# A minibinder for a Selenomonadales helix-turn-helix protein

A phenylalanine stands out on one helix of the target, a helix-turn-helix protein from Selenomonadales. Its ring lies among leucines, an alanine and a methionine, with charged and polar side chains nearby. The binder is an 84-residue minibinder with three helices.

Target sequence: MDITKRIIELRELKGYSTNKLAAIAGLSQGFVRQIELGEKQPTVDSMSKICAGLGISLSDFFSDEETEIPIDIKQLVTIAKTLTPGQREALQLFLERMKNDIQ

Starting binder sequence: SPLEAEYYELTMQLIEKLKKMIPILNEIDRIMAARGKPITPDRELTEEEMDEVLEEMGDPAGKKLGIEMVLLMRRLAEVMAAMQ

A model of the two together, with the target as the first chain:
């Protein structure tokens, strides 16, 4: 589940329109719509305001008692699973090699 | 909390950079296949082979992306440790 989908789900559970959420969060309607469409990434500040408008903390937003894995980690795992086992090893070795180029 | 906010930001940046790594990994696979050494589940890529592939690619933007990912991962580990 991605972050955008979770924002939409929580907003709908509250019975808020996109415009209502924007008003409560103190954000522009266009900005919130772009976030929900995946056209813009929330900033830390905007994500905090959205969560406050939804009546939850950032911690609550990322915690889901129905799943043992945070939503953002699920996204990382999903992308990693598109790689072959050999490509996952190559990524690990590539990143290890890049560590040698850092002071 | 400020730490939780930073965790979210770092994770989203890492996700975006990982998506950009996919074409680089595909190029590494192409080069190895062209050398008669395709990457398979039964064949590990060696450090020497990685060095040779990176030299052939000559991809400064790909190296920059890799360095940025390492730095993000280091900062994320620090944030996660501080949250415990």
């Amino acid at each position: 589940m991605d972050i955008t989908k979770r924002i939409i789900e929580l907003r709908e559970l509250k019975g808020y329109s996109t415009n209502k959420l924007a008003a409560i969060a103190g954000l522009s309607q266009g900005f919130v719509r772009q976030i929900e469409l995946g056209e813009k990434q929330p900033t830390v500040d905007s994500m905090s305001k959205i969560c406050a408008g939804l009546g939850i903390s950032l911690s609550d937003f990322f915690s889901d008692e129905e799943t043992e894995i945070p939503i953002d980690i699920k996204q990382l795992v999903t992308i990693a699973k598109t790689l072959t086992p050999g490509q996952r090893e190559a990524l690990q070795l590539f990143l290890e090699r890049m560590k040698n180029d850092i002071q | 909390s400020p730490l939780e906010a930073e965790y979210y930001e770092l994770t989203m940046q890492l996700i975006e950079k990982l998506k950009k790594m996919i074409p680089i990994l595909n190029e590494i696979d192409r080069i190895m296949a062209a050398r008669g050494k395709p990457i398979t589940p039964d064949r590990e890529l060696t450090e020497e082979e990685m060095d040779e592939v990176l030299e052939e690619m000559g991809d400064p933007a790909g190296k920059k992306l890799g360095i940025e990912m390492v730095l993000l991962m280091r900062r994320l580990a620090e944030v996660m440790a501080a949250m415990q």

Every structure and outcome here is a computational prediction, and none comes from a binding experiment.

At the start, binder helix 1 runs from target D72 past L76 and I79 to Q87 and that phenylalanine, F94. Helix 2 meets target L93, F94 and R97, while helix 3 covers L95, M98 and I102. Mutations are always in the binder. Each variant is made from, and compared with, the reference, meaning the best design so far.

## I15->Y

I15->Y, in helix 1, ranks about level with the starting design. Isoleucine rests against target Q75 and L76. Tyrosine keeps L76 and reaches target L13, I71 and I79, while binder Y8 and M12 pick up target P70 and I71, respectively. A wider footprint need not improve a design, and the reference keeps I15.

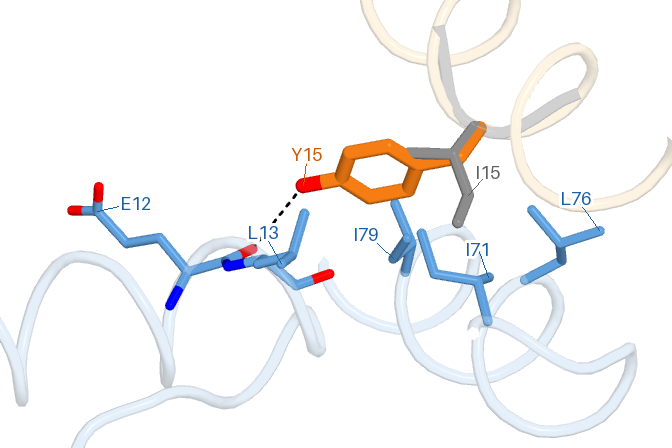
I15->Y near target L13, I71, L76 and I79, with the old side chain in gray, the new one in orange and target residues in blue. These views use one predicted model apiece and draw its polar contacts as dashes; a bond that most other predictions lack is treated as absent in the text.

## E9->T/V70->E/L71->H

The combination E9->T/V70->E/L71->H ranks lower and is dropped. In the reference, E9 of helix 1 touches target V44. On helix 3, V70 contacts target L95, K99 and I102, and L71 also meets I102. The variant cannot be placed reliably, so its contacts are unknown. Polar groups plausibly suit this largely nonpolar patch poorly, but no single mutation can be blamed.

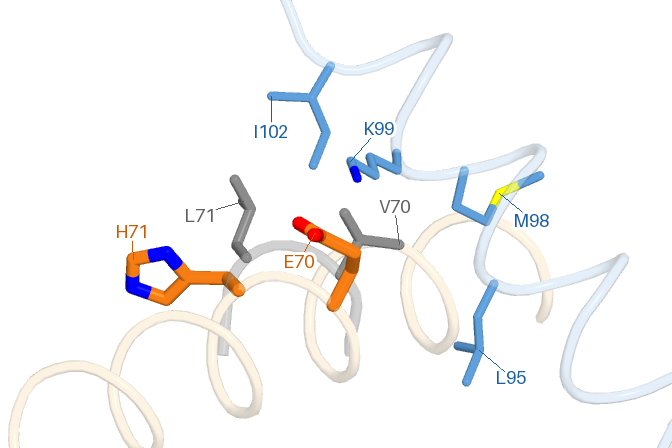
V70->E and L71->H beside target L95, M98, K99 and I102.

## E44->P/G62->I

E44->P/G62->I is computed to be favorable and becomes the reference. Proline removes a negative charge from the binder loop near target E89. In helix 3, isoleucine lies against target F94, which glycine hardly reached. Binder E47 also gains a salt bridge to target R97 and binder V70 reaches target M98, though binder L45 leaves target L93. Both reduced repulsion and better cover of the ring could contribute.

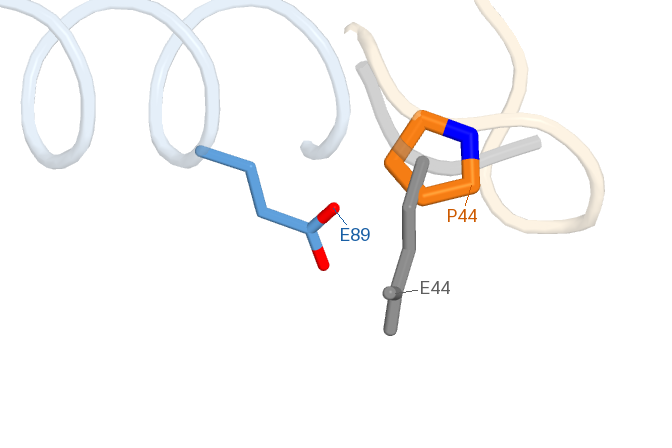
E44->P beside target E89.

## D29->E/E47->D

With D29->E/E47->D, the ranking is essentially unchanged. Either acid at position 29 of helix 1 touches and hydrogen-bonds to target Q87, and the longer glutamate adds a bond to T84. In helix 2, the shorter D47 retains the salt bridge to target R97. Preserved charges and partners may explain the tie, and neither mutation is kept.

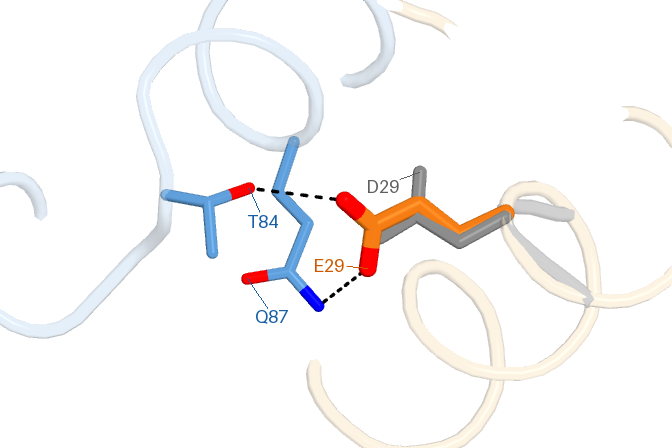
D29->E with target T84 and Q87.

## I62->V/V70->D

I62->V/V70->D, both in helix 3, ranks lower, so the reference stands. V62 still meets target F94, but D70 loses target L95 and M98, keeping K99 and I102. Binder I67 and L71 also lose target M98 and I102, respectively, although binder L45 regains target L93. A carboxylate is costly to take out of water, making D70 the likelier cause, though it is not tested alone.

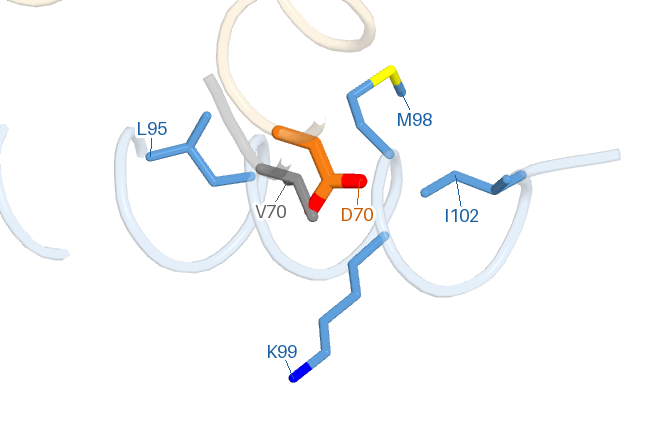
V70->D among target L95, M98, K99 and I102.

## R74->E

The charge reversal R74->E is computed to be about neutral and is not retained. This helix 3 arginine only grazes target K99, I102 and Q103, and glutamate only grazes K99. An opposite charge near a lysine apparently offers little when the side chains scarcely meet.

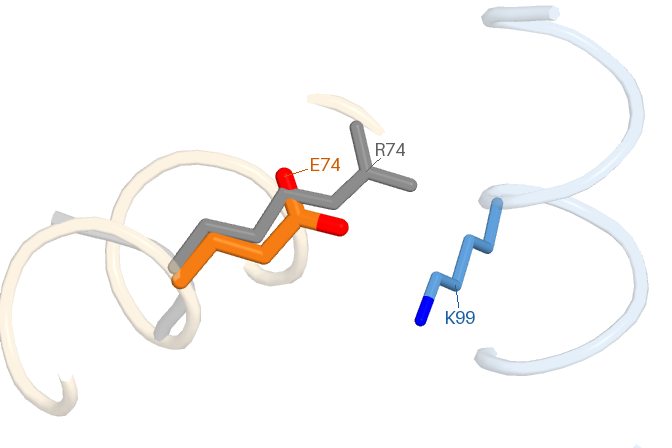
R74->E near target K99.

## M50->V

M50->V, in helix 2, is computed to be unfavorable, and methionine stays. M50 spans target A90, L93 and F94, whereas valine contacts only R97. The salt bridge from binder E47 to R97 disappears, as does the contact of binder V70 with target M98, while binder K63 gains a salt bridge to target D101. Short, beta-branched valine probably lacks the reach this position needs.

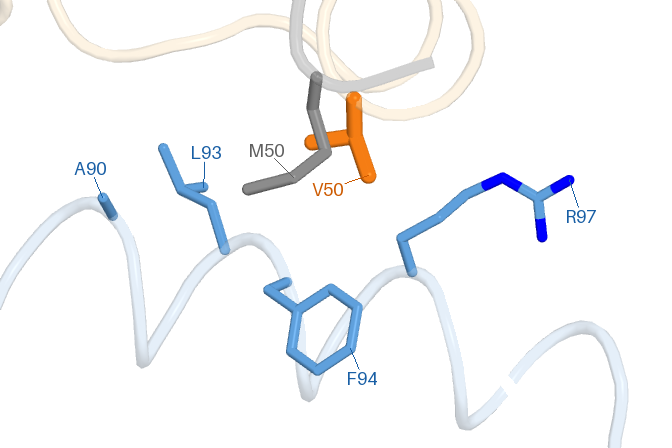
M50->V with target A90, L93, F94 and R97.

## T11->M/G66->F

T11->M/G66->F ranks far lower and is discarded. In the reference, T11 of helix 1 sits against target D72, and G66 of helix 3 just brushes target F94, L95 and M98. No dependable arrangement emerges for the variant. Glycine may allow a close approach that a phenyl ring obstructs, but replacing the small polar threonine could matter too.

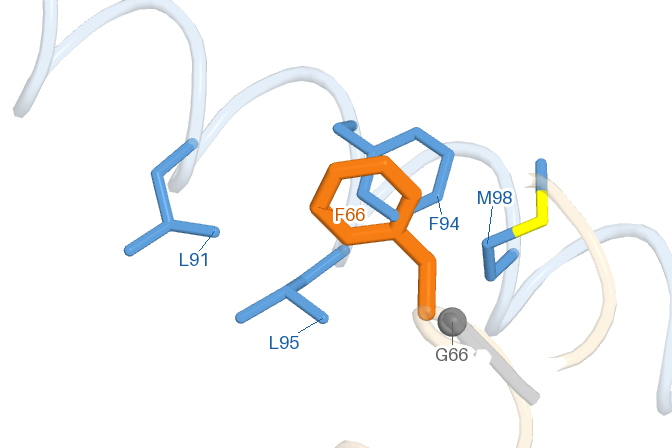
G66->F overlaid on the reference pose, with target L91, F94, L95 and M98.

## I15->F

I15->F makes no appreciable difference to the ranking. Both side chains contact target Q75 and L76, and the ring trades D72 for I79. As with tyrosine, this helix 1 position accepts an aromatic group without evident benefit, so isoleucine remains.

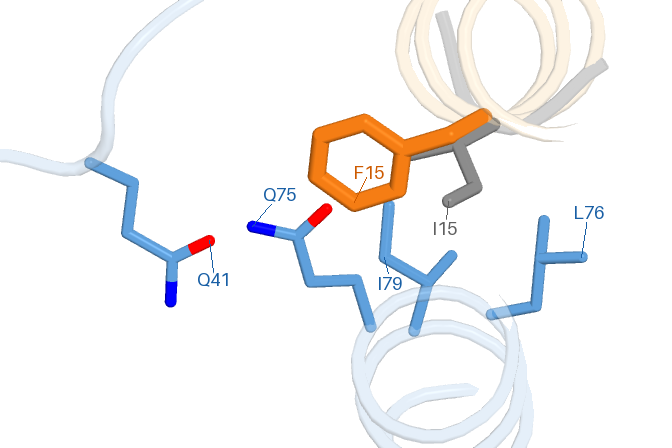
I15->F beside target Q75, L76 and I79.

## E4->D/E47->G/K63->F

E4->D/E47->G/K63->F roughly ties with the reference and is set aside. Neither acid at position 4 of helix 1 has a lasting target partner. In helix 3, phenylalanine meets target M98 just as lysine does. G47 gives up the salt bridge to target R97, suggesting that this pairing is dispensable, unless the other mutations offset its loss.

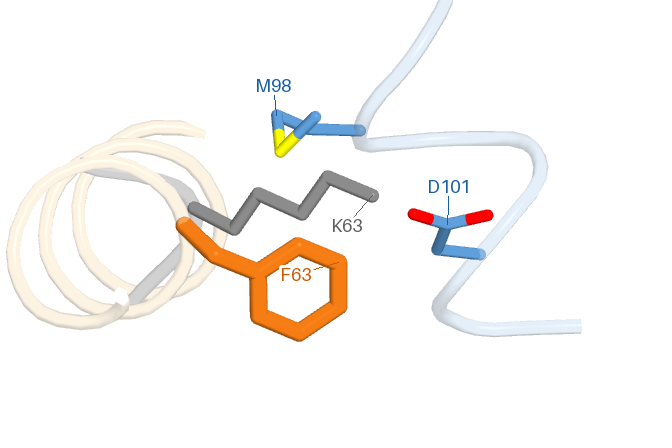
K63->F near target M98 and D101.

## I28->W

I28->W ranks higher and is carried forward. Isoleucine at this helix 1 position has no consistent contact with the target, but tryptophan reaches A90 and F94. Its neighbors adjust: binder L25 and M50 leave target A90, and binder L45 gains it. Binder E47 exchanges its salt bridge with target R97 for a backbone hydrogen bond and settles against target L93. The broad indole probably helps by covering nonpolar surface beyond isoleucine's reach.

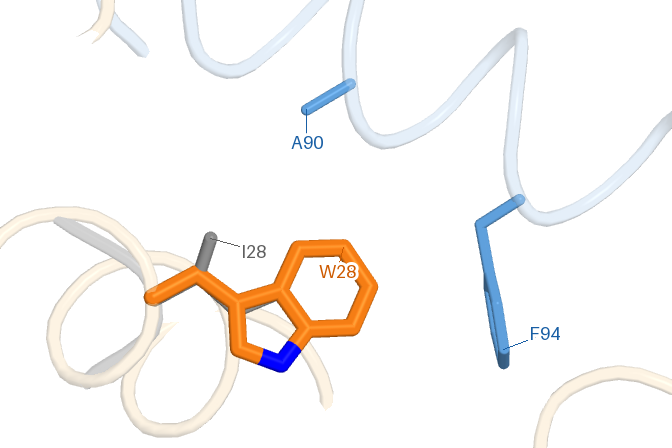
I28->W with target A90 and F94.

## Y7->F/I15->K/M50->W

Y7->F/I15->K/M50->W is computed to be strongly unfavorable and goes no further. In helix 1, F7 loses tyrosine's contact with target P70, and K15 keeps target I79 but loses Q75 and L76. W50 adds target R97 and M98 to L93 and F94, while binder E47 loses its hold on L93 and R97. Crowding by tryptophan and a charge beside nonpolar I79 are both possible costs that this variant cannot separate.

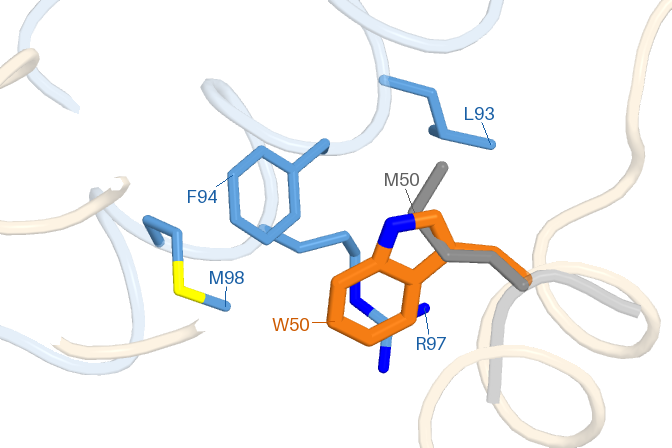
M50->W among target L93, F94, R97 and M98.

## L25->Y/P41->L

The pair L25->Y/P41->L ranks much lower, leaving the reference in place. Y25 in helix 1 retains target L83, Q87 and L91, and L41 in the loop retains target P85. The losses are nearby: binder M21 leaves target L91, and target Q87 loses its hydrogen bond with binder N26 and its packing with D29. Binder E47 does regain its salt bridge to target R97. Bulky tyrosine may displace helix 1, or removing proline may loosen the loop.

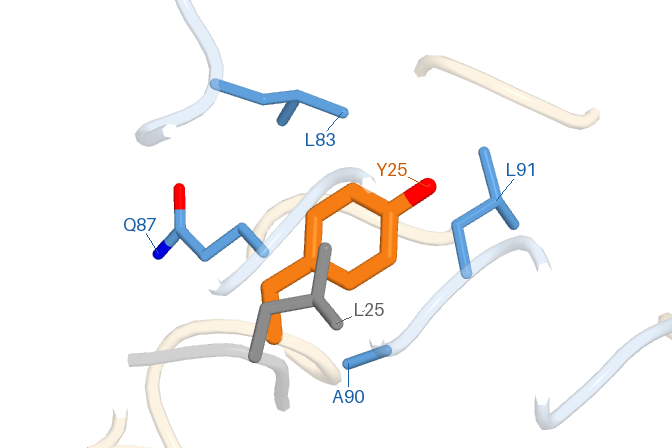
L25->Y with target L83, Q87, A90 and L91.

## M21->Q/L45->M/L71->V

M21->Q/L45->M/L71->V is computed to be unfavorable and is not kept. Q21 in helix 1 still meets target L91 and F94, and M45 in the loop still meets target A90, now joined by binder M50. In helix 3, the shorter V71 nearly loses target I102. The cost may come from that thinner contact or from setting a polar amide against hydrophobic partners.

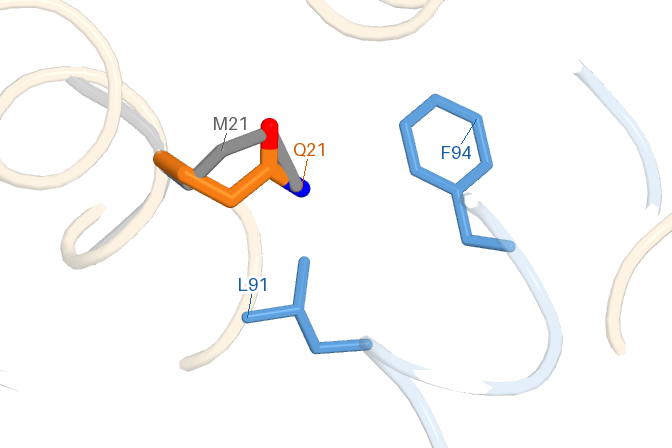
M21->Q beside target L91 and F94.

## Y8->A/L45->Y

Y8->A/L45->Y ranks lower than the reference, which stays. Position 8 in helix 1 only skims target D72 with either side chain. Y45 keeps the loop's contact with target A90, but binder W28 loses that alanine as binder L25 and M50 regain it. Binder E47 also leaves target L93. The new ring may disturb packing around W28, although an effect of trimming Y8 cannot be excluded.

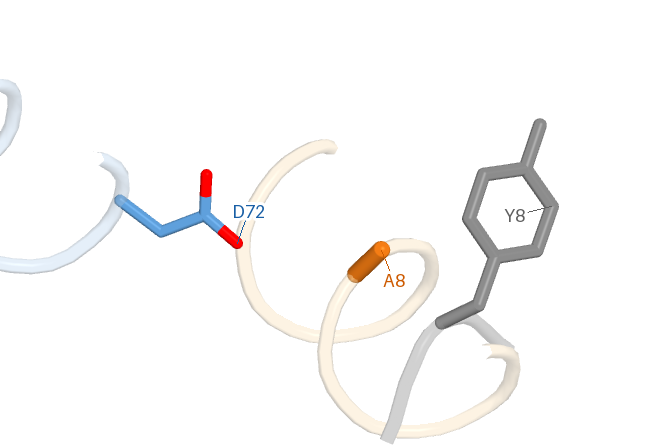
Y8->A near target D72.

## Y7->R/I15->S/M50->L

Y7->R/I15->S/M50->L ranks far higher, and all three mutations enter the reference. R7 keeps tyrosine's contact with target P70 and adds salt bridges to target E65 and D72. S15 largely withdraws from target Q75, L76 and I79. L50 holds target L93 and F94 and adds R97.

Along helix 1, binder T11 gains a hydrogen bond to target D72 and a contact with I73, and binder L18 reaches target A80. Matching arginine to an acidic patch is an attractive explanation, but the gain belongs to the combination.

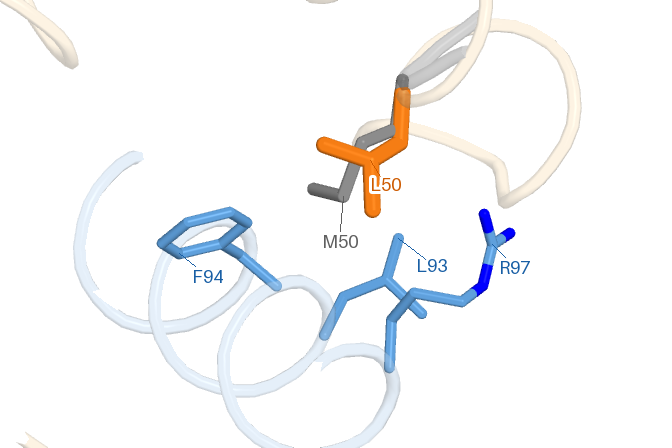
M50->L with target L93, F94 and R97.

## S15->I/D29->E

S15->I/D29->E leaves the ranking about where it is, and neither mutation is adopted. Isoleucine restores packing against target Q75 and L76, while E29 engages target Q87 as aspartate does. Binder M12 gains target D72, and binder L54 loses target F94. Since D29->E also appeared in an earlier tie, serine is probably not essential to the preceding gain.

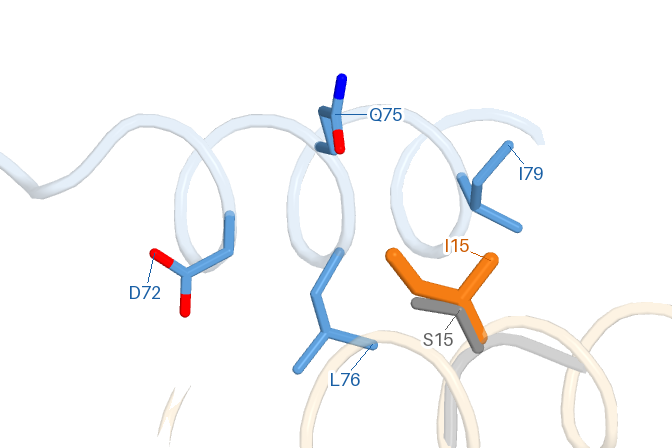
S15->I beside target D72, Q75, L76 and I79.

## L50->Q

L50->Q is computed to be roughly neutral, so leucine stays. Glutamine preserves the packing against target L93 and F94 and forms hydrogen bonds to target R97 and the backbone of A90. A polar side chain seems acceptable here when it reaches the same surface and finds partners for its amide.

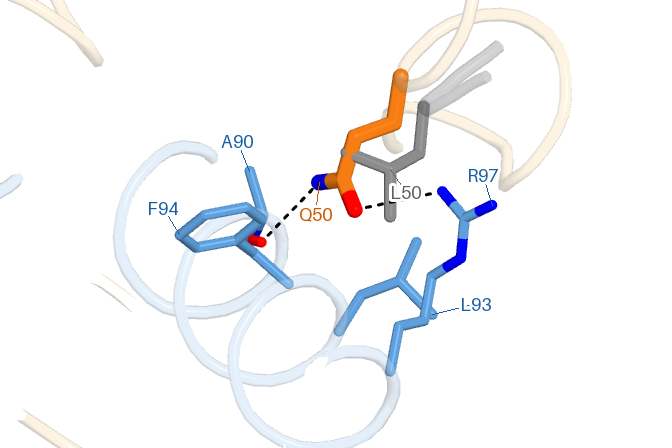
L50->Q with target A90, L93, F94 and R97.

## The final design

The best design overall carries Y7->R/I15->S/I28->W/E44->P/M50->L/G62->I. It ranks far higher than the start, and its interface is predicted with confidence.

Final binder sequence: SPLEAERYELTMQLSEKLKKMIPILNEWDRIMAARGKPITPDRPLTEEELDEVLEEMGDPAIKKLGIEMVLLMRRLAEVMAAMQ

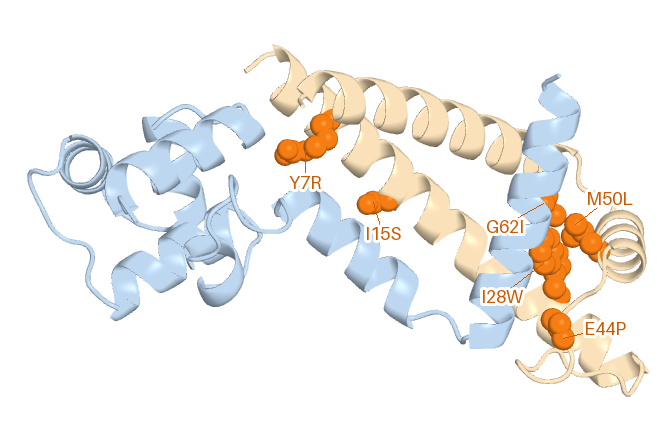
The final complex, with the target in pale blue, the binder in pale orange and side chains that differ from the start as orange spheres.

## What this target wants from a binder

The predictions favor a nonpolar collar around target F94, supplied by binder M21, W28, L50, L54 and I62. Tryptophan at 28 has the most direct support, because it improves the ranking on its own. Position 50 appears to need reach to target L93 and F94: leucine, methionine and glutamine provide it, while valine falls short. Binder I67, M69, V70, L71 and M73 extend the hydrophobic cover across target L95, M98 and I102.

Along helix 1, the favored design places L14, L18 and L25 against nonpolar target residues, with N26 and D29 hydrogen-bonding to target Q87. It pairs binder R7 with target E65 and D72, supported by binder T11, and leaves loop position 44 uncharged near target E89. Binder positions 15, 47 and 74 tolerate several of the changes tried.

The predictions argue against valine at binder position 50. With less certainty, because these mutations come in combinations, they also favor avoiding acids at 70, a polar residue at 21, and aromatic bulk at 25, 45, 50 or 66.